Designing a minibinder for a helix-and-loop patch on a bacterial protein

The surface this binder covers is made of two helical stretches and a loop on a bacterial cytoplasmic protein. It mixes hydrophobic side chains with polar and charged ones, and the 66-residue binder lies against it mainly through its first and third helices.

Target: MEQAEKTGKKVVLFAFRGDVSCFVHVLLNAIDYREKGYEAKVVLEGEATKLVAQLAKADNPMHALFEKTKALGLFAGVCRACSHVLGSQEACVAEGMVLLDDMHGHPGMARYSEEGYSILIF

Starting binder: SDDKLSKEEQEILVDAFLKFYREFRRNGGRDEEGIRRRFVEYLKETFGVSEAEAERLWRFFAKFMS

All structures and effects here come from computation and may not reflect real binding. One target helix supplies V20, S21, V24, H25, L28, N29, I31, D32 and K36. The loop runs from A58 to M62 and leads into a helix carrying A64, L65 and K68. Each round makes replacements in the best design so far and is judged against it.

Does Q10M reduce binding to the target? Prediction: yes, sharply. Binder Q10, on the first helix, hydrogen bonds to the backbone of target A58, N60 and A64 and rests against P61. Methionine has a similar length but no amide to make those bonds, which may be why the variant cannot be placed reliably on the target. The starting design stays.

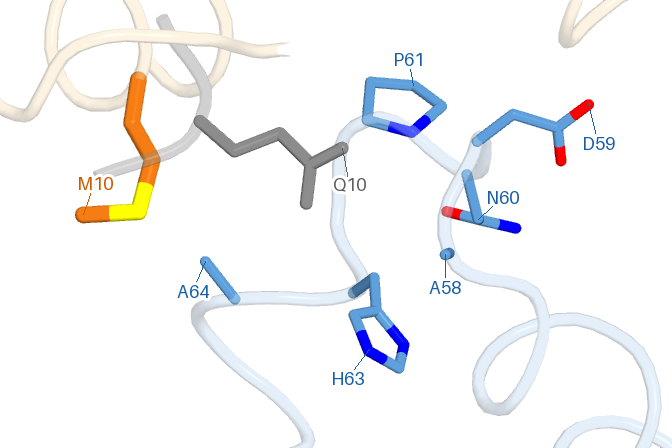
Q10M beside target A58, N60, P61 and A64, with the old side chain in gray, the new one in orange and target residues in blue. The close-ups each come from a single predicted structure, whose polar contacts are dashed; only those that persist from model to model count as bonds in the text.

Does K4Y+L5R retain, exceed or fall short of the starting design's binding? Prediction: it falls far short. In the binder's opening loop, K4 grazes target D59 and L5 lies against P61. The variant has no dependable bound structure. Losing a positive charge near an aspartate could hurt, as could putting one against a proline ring, and both replacements are dropped.

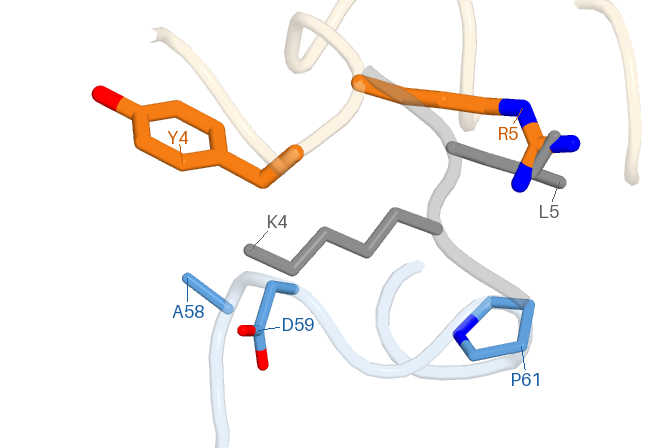
K4Y+L5R laid onto the earlier design's pose, near target A58, D59 and P61.

Does Y21F+S66Q weaken or strengthen the association? Prediction: it strengthens it. On the first helix, binder Y21 touches target L28 and N29 and hydrogen bonds to N29, while F21 keeps only the L28 contact. At the binder's tail, S66 brushes target H25, and Q66 brushes both H25 and S21. Binder F64 also loses a backbone hydrogen bond to H25. These contacts do not explain the gain, and neither replacement can take sole credit. Both are carried forward.

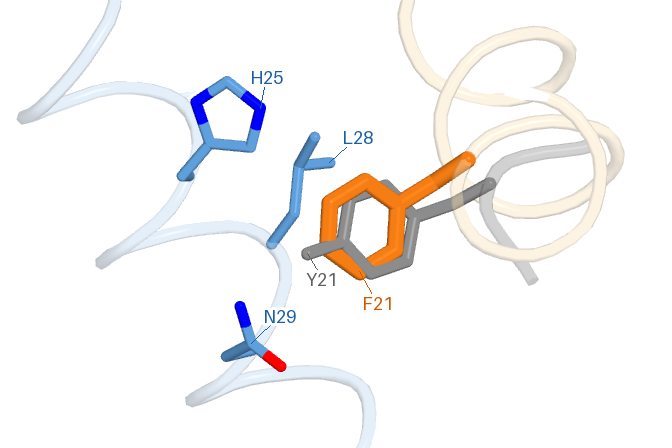
Y21F with target H25, L28 and N29.

Does F21H gain or lose affinity? Prediction: it loses affinity. Binder F21 sits against target L28, whereas histidine contacts D32 instead. The smaller, more polar ring seems a poorer partner for leucine, so F21 stays.

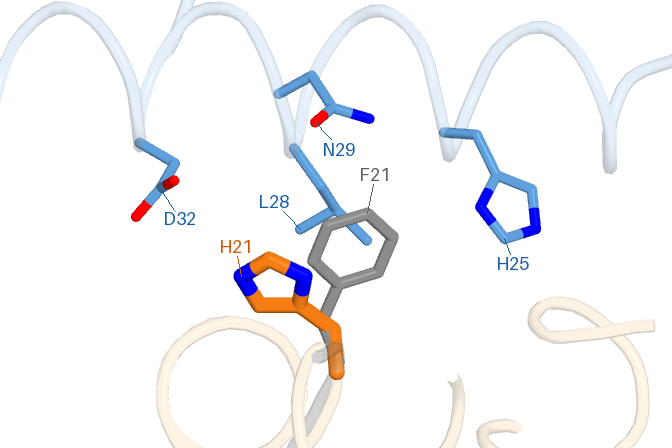
F21H with target H25, L28, N29 and D32.

Would Q10E raise or lower binding? Prediction: it most likely lowers it, and by a lot. Binder Q10 here hydrogen bonds to the backbone of target A58 and A64, and with glutamate the binding position becomes uncertain. Glutamate has nearly the same shape but, when charged, cannot donate a hydrogen bond. Together with Q10M, this suggests that the target's backbone carbonyls need a donor. Q10 is kept.

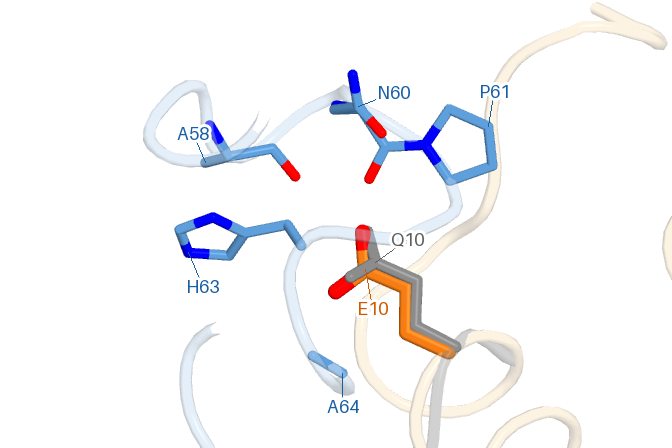
Q10E laid onto the earlier design's pose, near target A58, N60, P61 and A64.

Does R22D+M65R impair binding? Prediction: yes, severely. Binder R22, on the first helix, forms a salt bridge with target D32, though it also lies near the positive K36. Binder M65, on the third helix, lightly touches target H25 and L28. No convincing complex emerges for the variant. Aspartate could repel D32 and arginine may sit badly beside L28, but the two effects cannot be separated. Neither replacement is kept.

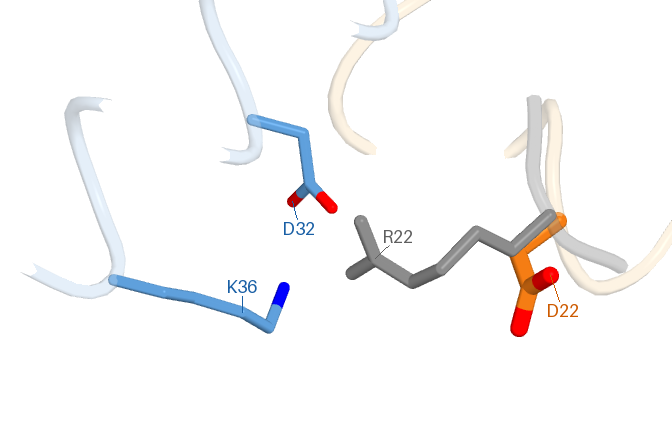
R22D with target D32 and K36.

Does F21T reduce binding? Prediction: yes, greatly. The binder gives up the ring that meets target L28 and no longer settles into a reliable position. Threonine is probably too short and polar to cover that leucine, which fits the milder loss with histidine. F21 stays.

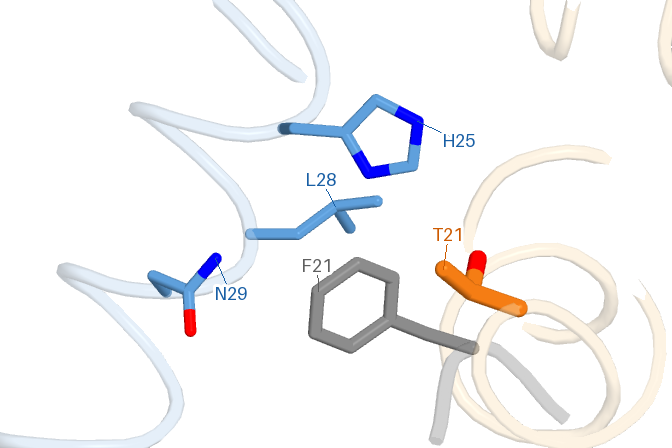
F21T with target H25, L28 and N29.

Does V14A+F64Y retain, exceed or fall short of the best design so far? Prediction: its binding falls short. On the first helix, binder V14 touches target A64 and L65, while alanine reaches only L65. On the third, binder F64 meets target V20, V24, P61 and M62, while tyrosine keeps V20 and M62. Binder R25 gains a hydrogen bond to target N29, but Q10 loses its bond to the A64 backbone. Thinner packing at either site could be responsible, and the pair is dropped.

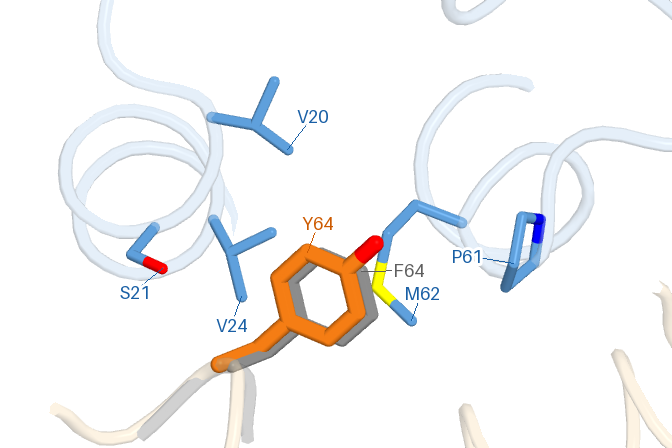
F64Y with target V20, S21, V24, P61 and M62.

Does F64N weaken or strengthen the association? Prediction: neither, as binding stays about the same. The binder's asparagine gives up target V20 and P61, keeps V24 and M62, and adds a hydrogen bond to S21. Binder L13 also loses contact with M62. The new polar bond may offset the lost packing, but with no clear gain F64 stays.

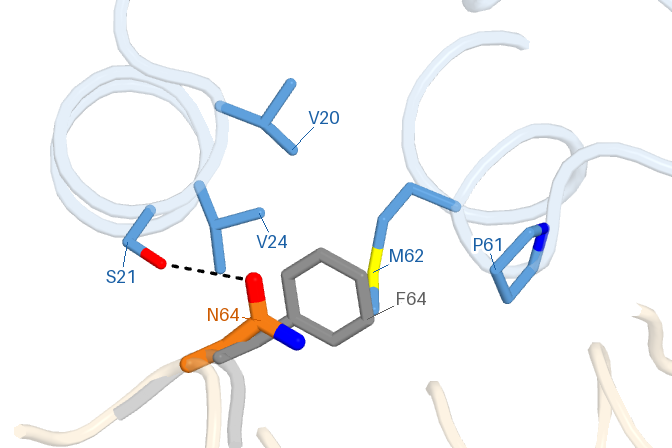
F64N with target V20, S21, V24, P61 and M62.

Does F17M gain or lose affinity? Prediction: it gains a great deal. Binder F17, midway along the first helix, contacts target V24, L28 and M62. Methionine trades V24 for L65, and binder M65 now settles against target L28 too. A flexible hydrophobic chain plausibly fits between the target's helices better than a rigid ring does. F17M joins the best design so far.

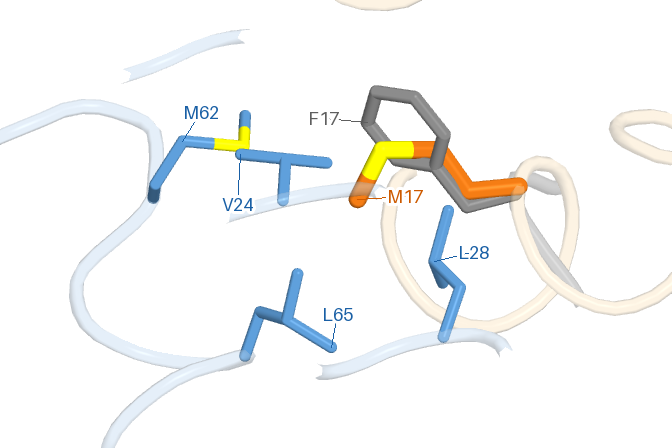
F17M with target V24, L28, M62 and L65.

Would Q10M+R22F raise or lower binding? Prediction: it most likely lowers it steeply. The pair removes binder Q10's hydrogen bonds to the backbone of target A58, N60 and A64, along with R22's salt bridge to D32, and leaves no trustworthy complex. Q10M was already very damaging alone, so this says little about R22F. Both are discarded.

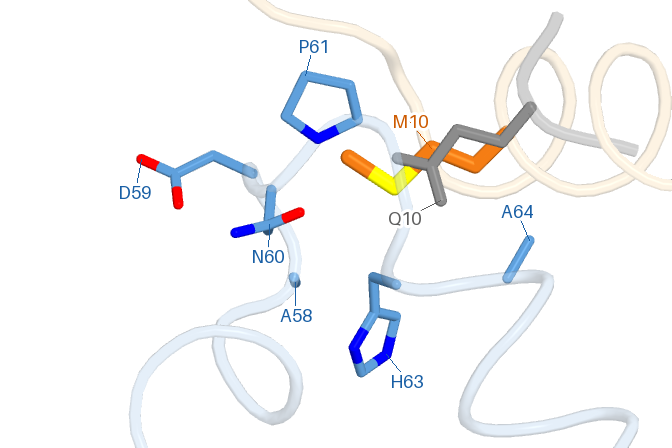
Q10M with target A58, N60, P61 and A64.

Does F64W impair binding? Prediction: yes, it does. Binder F64 now touches target V20, P61 and M62, and tryptophan loses P61. Since the much smaller asparagine also gave up P61 without a clear penalty, the bulk of the double ring is the likelier problem. F64 stays.

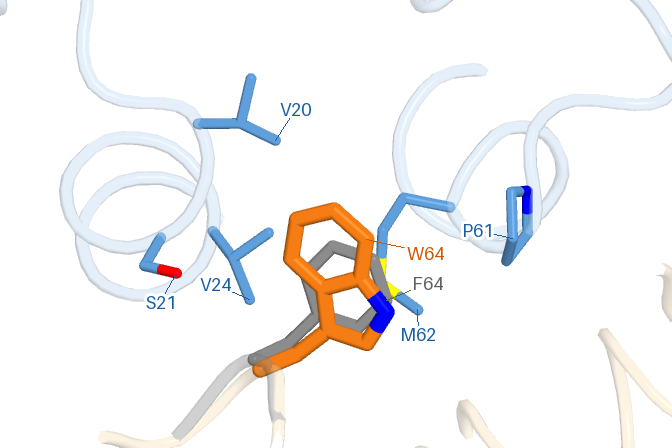
F64W with target V20, S21, V24, P61 and M62.

Does M65F reduce binding? Prediction: yes, by a wide margin. Binder M65 rests on target L28, but phenylalanine meets H25 instead. Binder F64 leaves target V20 and P61 for S21 and a backbone hydrogen bond to H25, and binder M17 loses target L65. The ring appears to shift the surrounding interface away from its hydrophobic contacts, so M65 is kept.

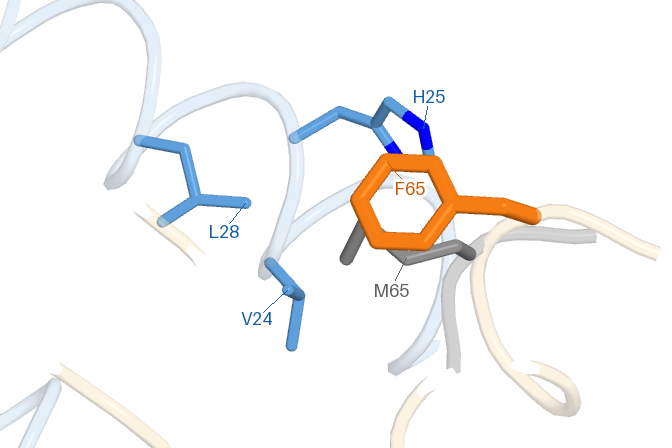
M65F with target V24, H25 and L28.

Does V14A+F60L retain, exceed or fall short of the best design so far? Prediction: its binding falls short. Alanine at binder position 14 again loses target A64. On the third helix, binder F60 lies against target P61, whereas leucine makes no lasting contact. Binder M17 also loses target L65. Both smaller side chains probably leave gaps, though their shares of the loss are unknown. Neither is kept.

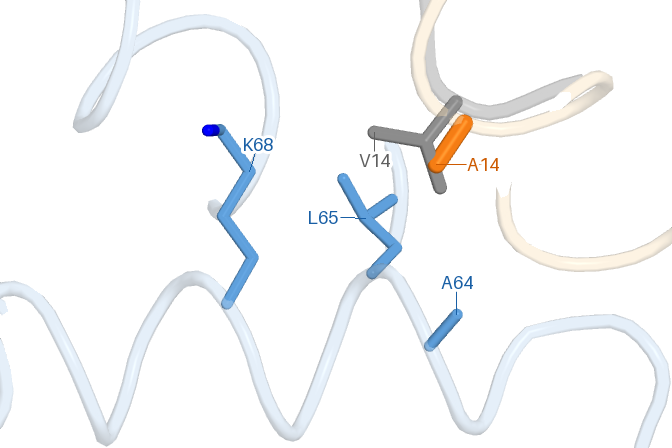
V14A with target A64, L65 and K68.

Does L13I+M17F weaken or strengthen the association? Prediction: it weakens it greatly. Binder L13 only skims target M62, while M17 contacts L28, M62 and L65. The variant's placement is unreliable. Undoing the helpful F17M is a likely cause, but earlier designs with F17 did form a modelled interface, so isoleucine may contribute. Both are dropped.

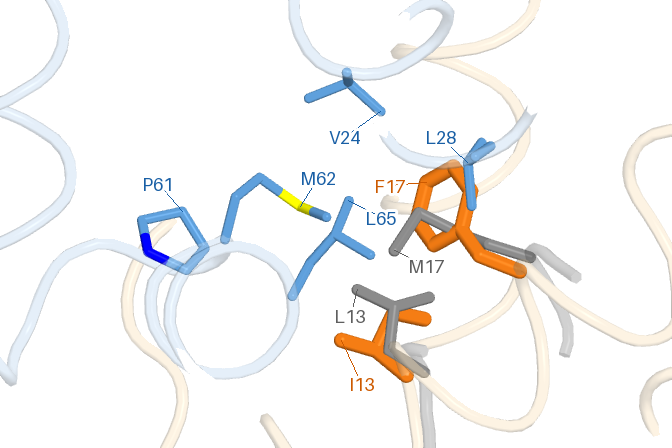
L13I+M17F with target V24, L28, P61, M62 and L65.

Does M17Y+M65Q gain or lose affinity? Prediction: it loses a great deal. Both binder methionines touch target L28, and M17 also reaches M62 and L65. With a rigid ring replacing one and a polar amide the other, no credible bound arrangement appears. Either could disturb this hydrophobic cluster, and the methionines stay.

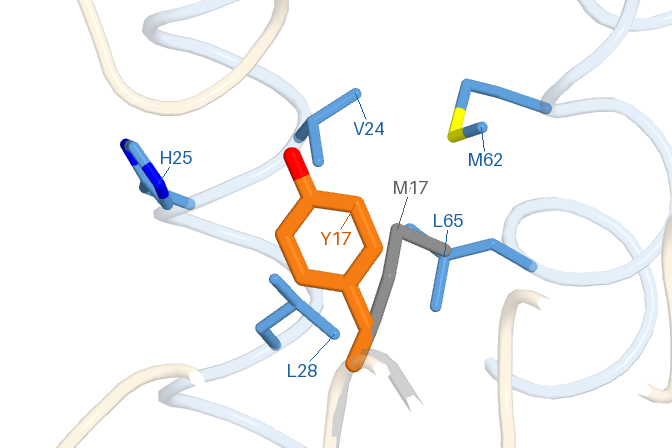
M17Y with target V24, H25, L28, M62 and L65.

Would R22K+F64Y raise or lower binding? Prediction: it most likely raises it. Binder K22 keeps arginine's salt bridge with target D32 and is still near K36. Binder Y64 touches target V20, P61 and M62, just as phenylalanine does. The unchanged contacts offer no explanation, and neither replacement is tested alone. F64Y was also part of a losing pair with V14A, so its own effect remains open. Both replacements are carried forward.

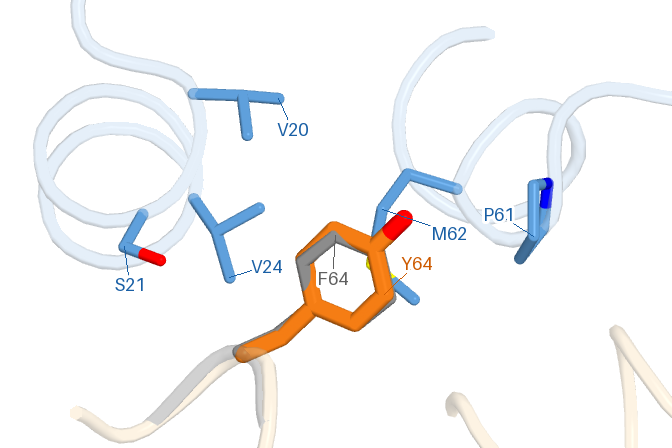
F64Y with target V20, S21, V24, P61 and M62.

The best design overall combines F17M+Y21F+R22K+F64Y+S66Q. It is predicted to bind far better than the starting design, and its interface is modelled with confidence.

Final binder: SDDKLSKEEQEILVDAMLKFFKEFRRNGGRDEEGIRRRFVEYLKETFGVSEAEAERLWRFFAKYMQ

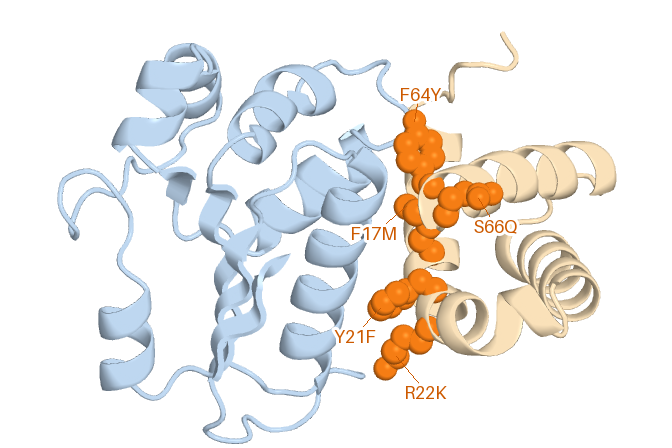
The final complex, with the target in pale blue, the binder in pale orange and the side chains that differ from the start as orange spheres.

The predictions favor a binder that covers target L28, M62 and L65 with well-fitted hydrophobic side chains. That means flexible methionines at binder positions 17 and 65 and phenylalanine at 21, with L18 also meeting target L28, I31 and K68. They favor glutamine at binder position 10 to hydrogen bond with the backbone around the target loop. They also support keeping binder V14 against target A64 and L65, and L5 and F60 against P61, although these were only replaced in pairs.

At the edges, the favored design sets positive charges opposite the target's aspartates, with binder K4 by D59 and K22 by D32. Binder position 64 is more forgiving, with tyrosine in the final design and asparagine doing about as well as phenylalanine. The predictions argue against losing the amide at binder position 10, putting a smaller polar residue at 21, using tryptophan at 64, or placing aromatic rings at 17 or 65.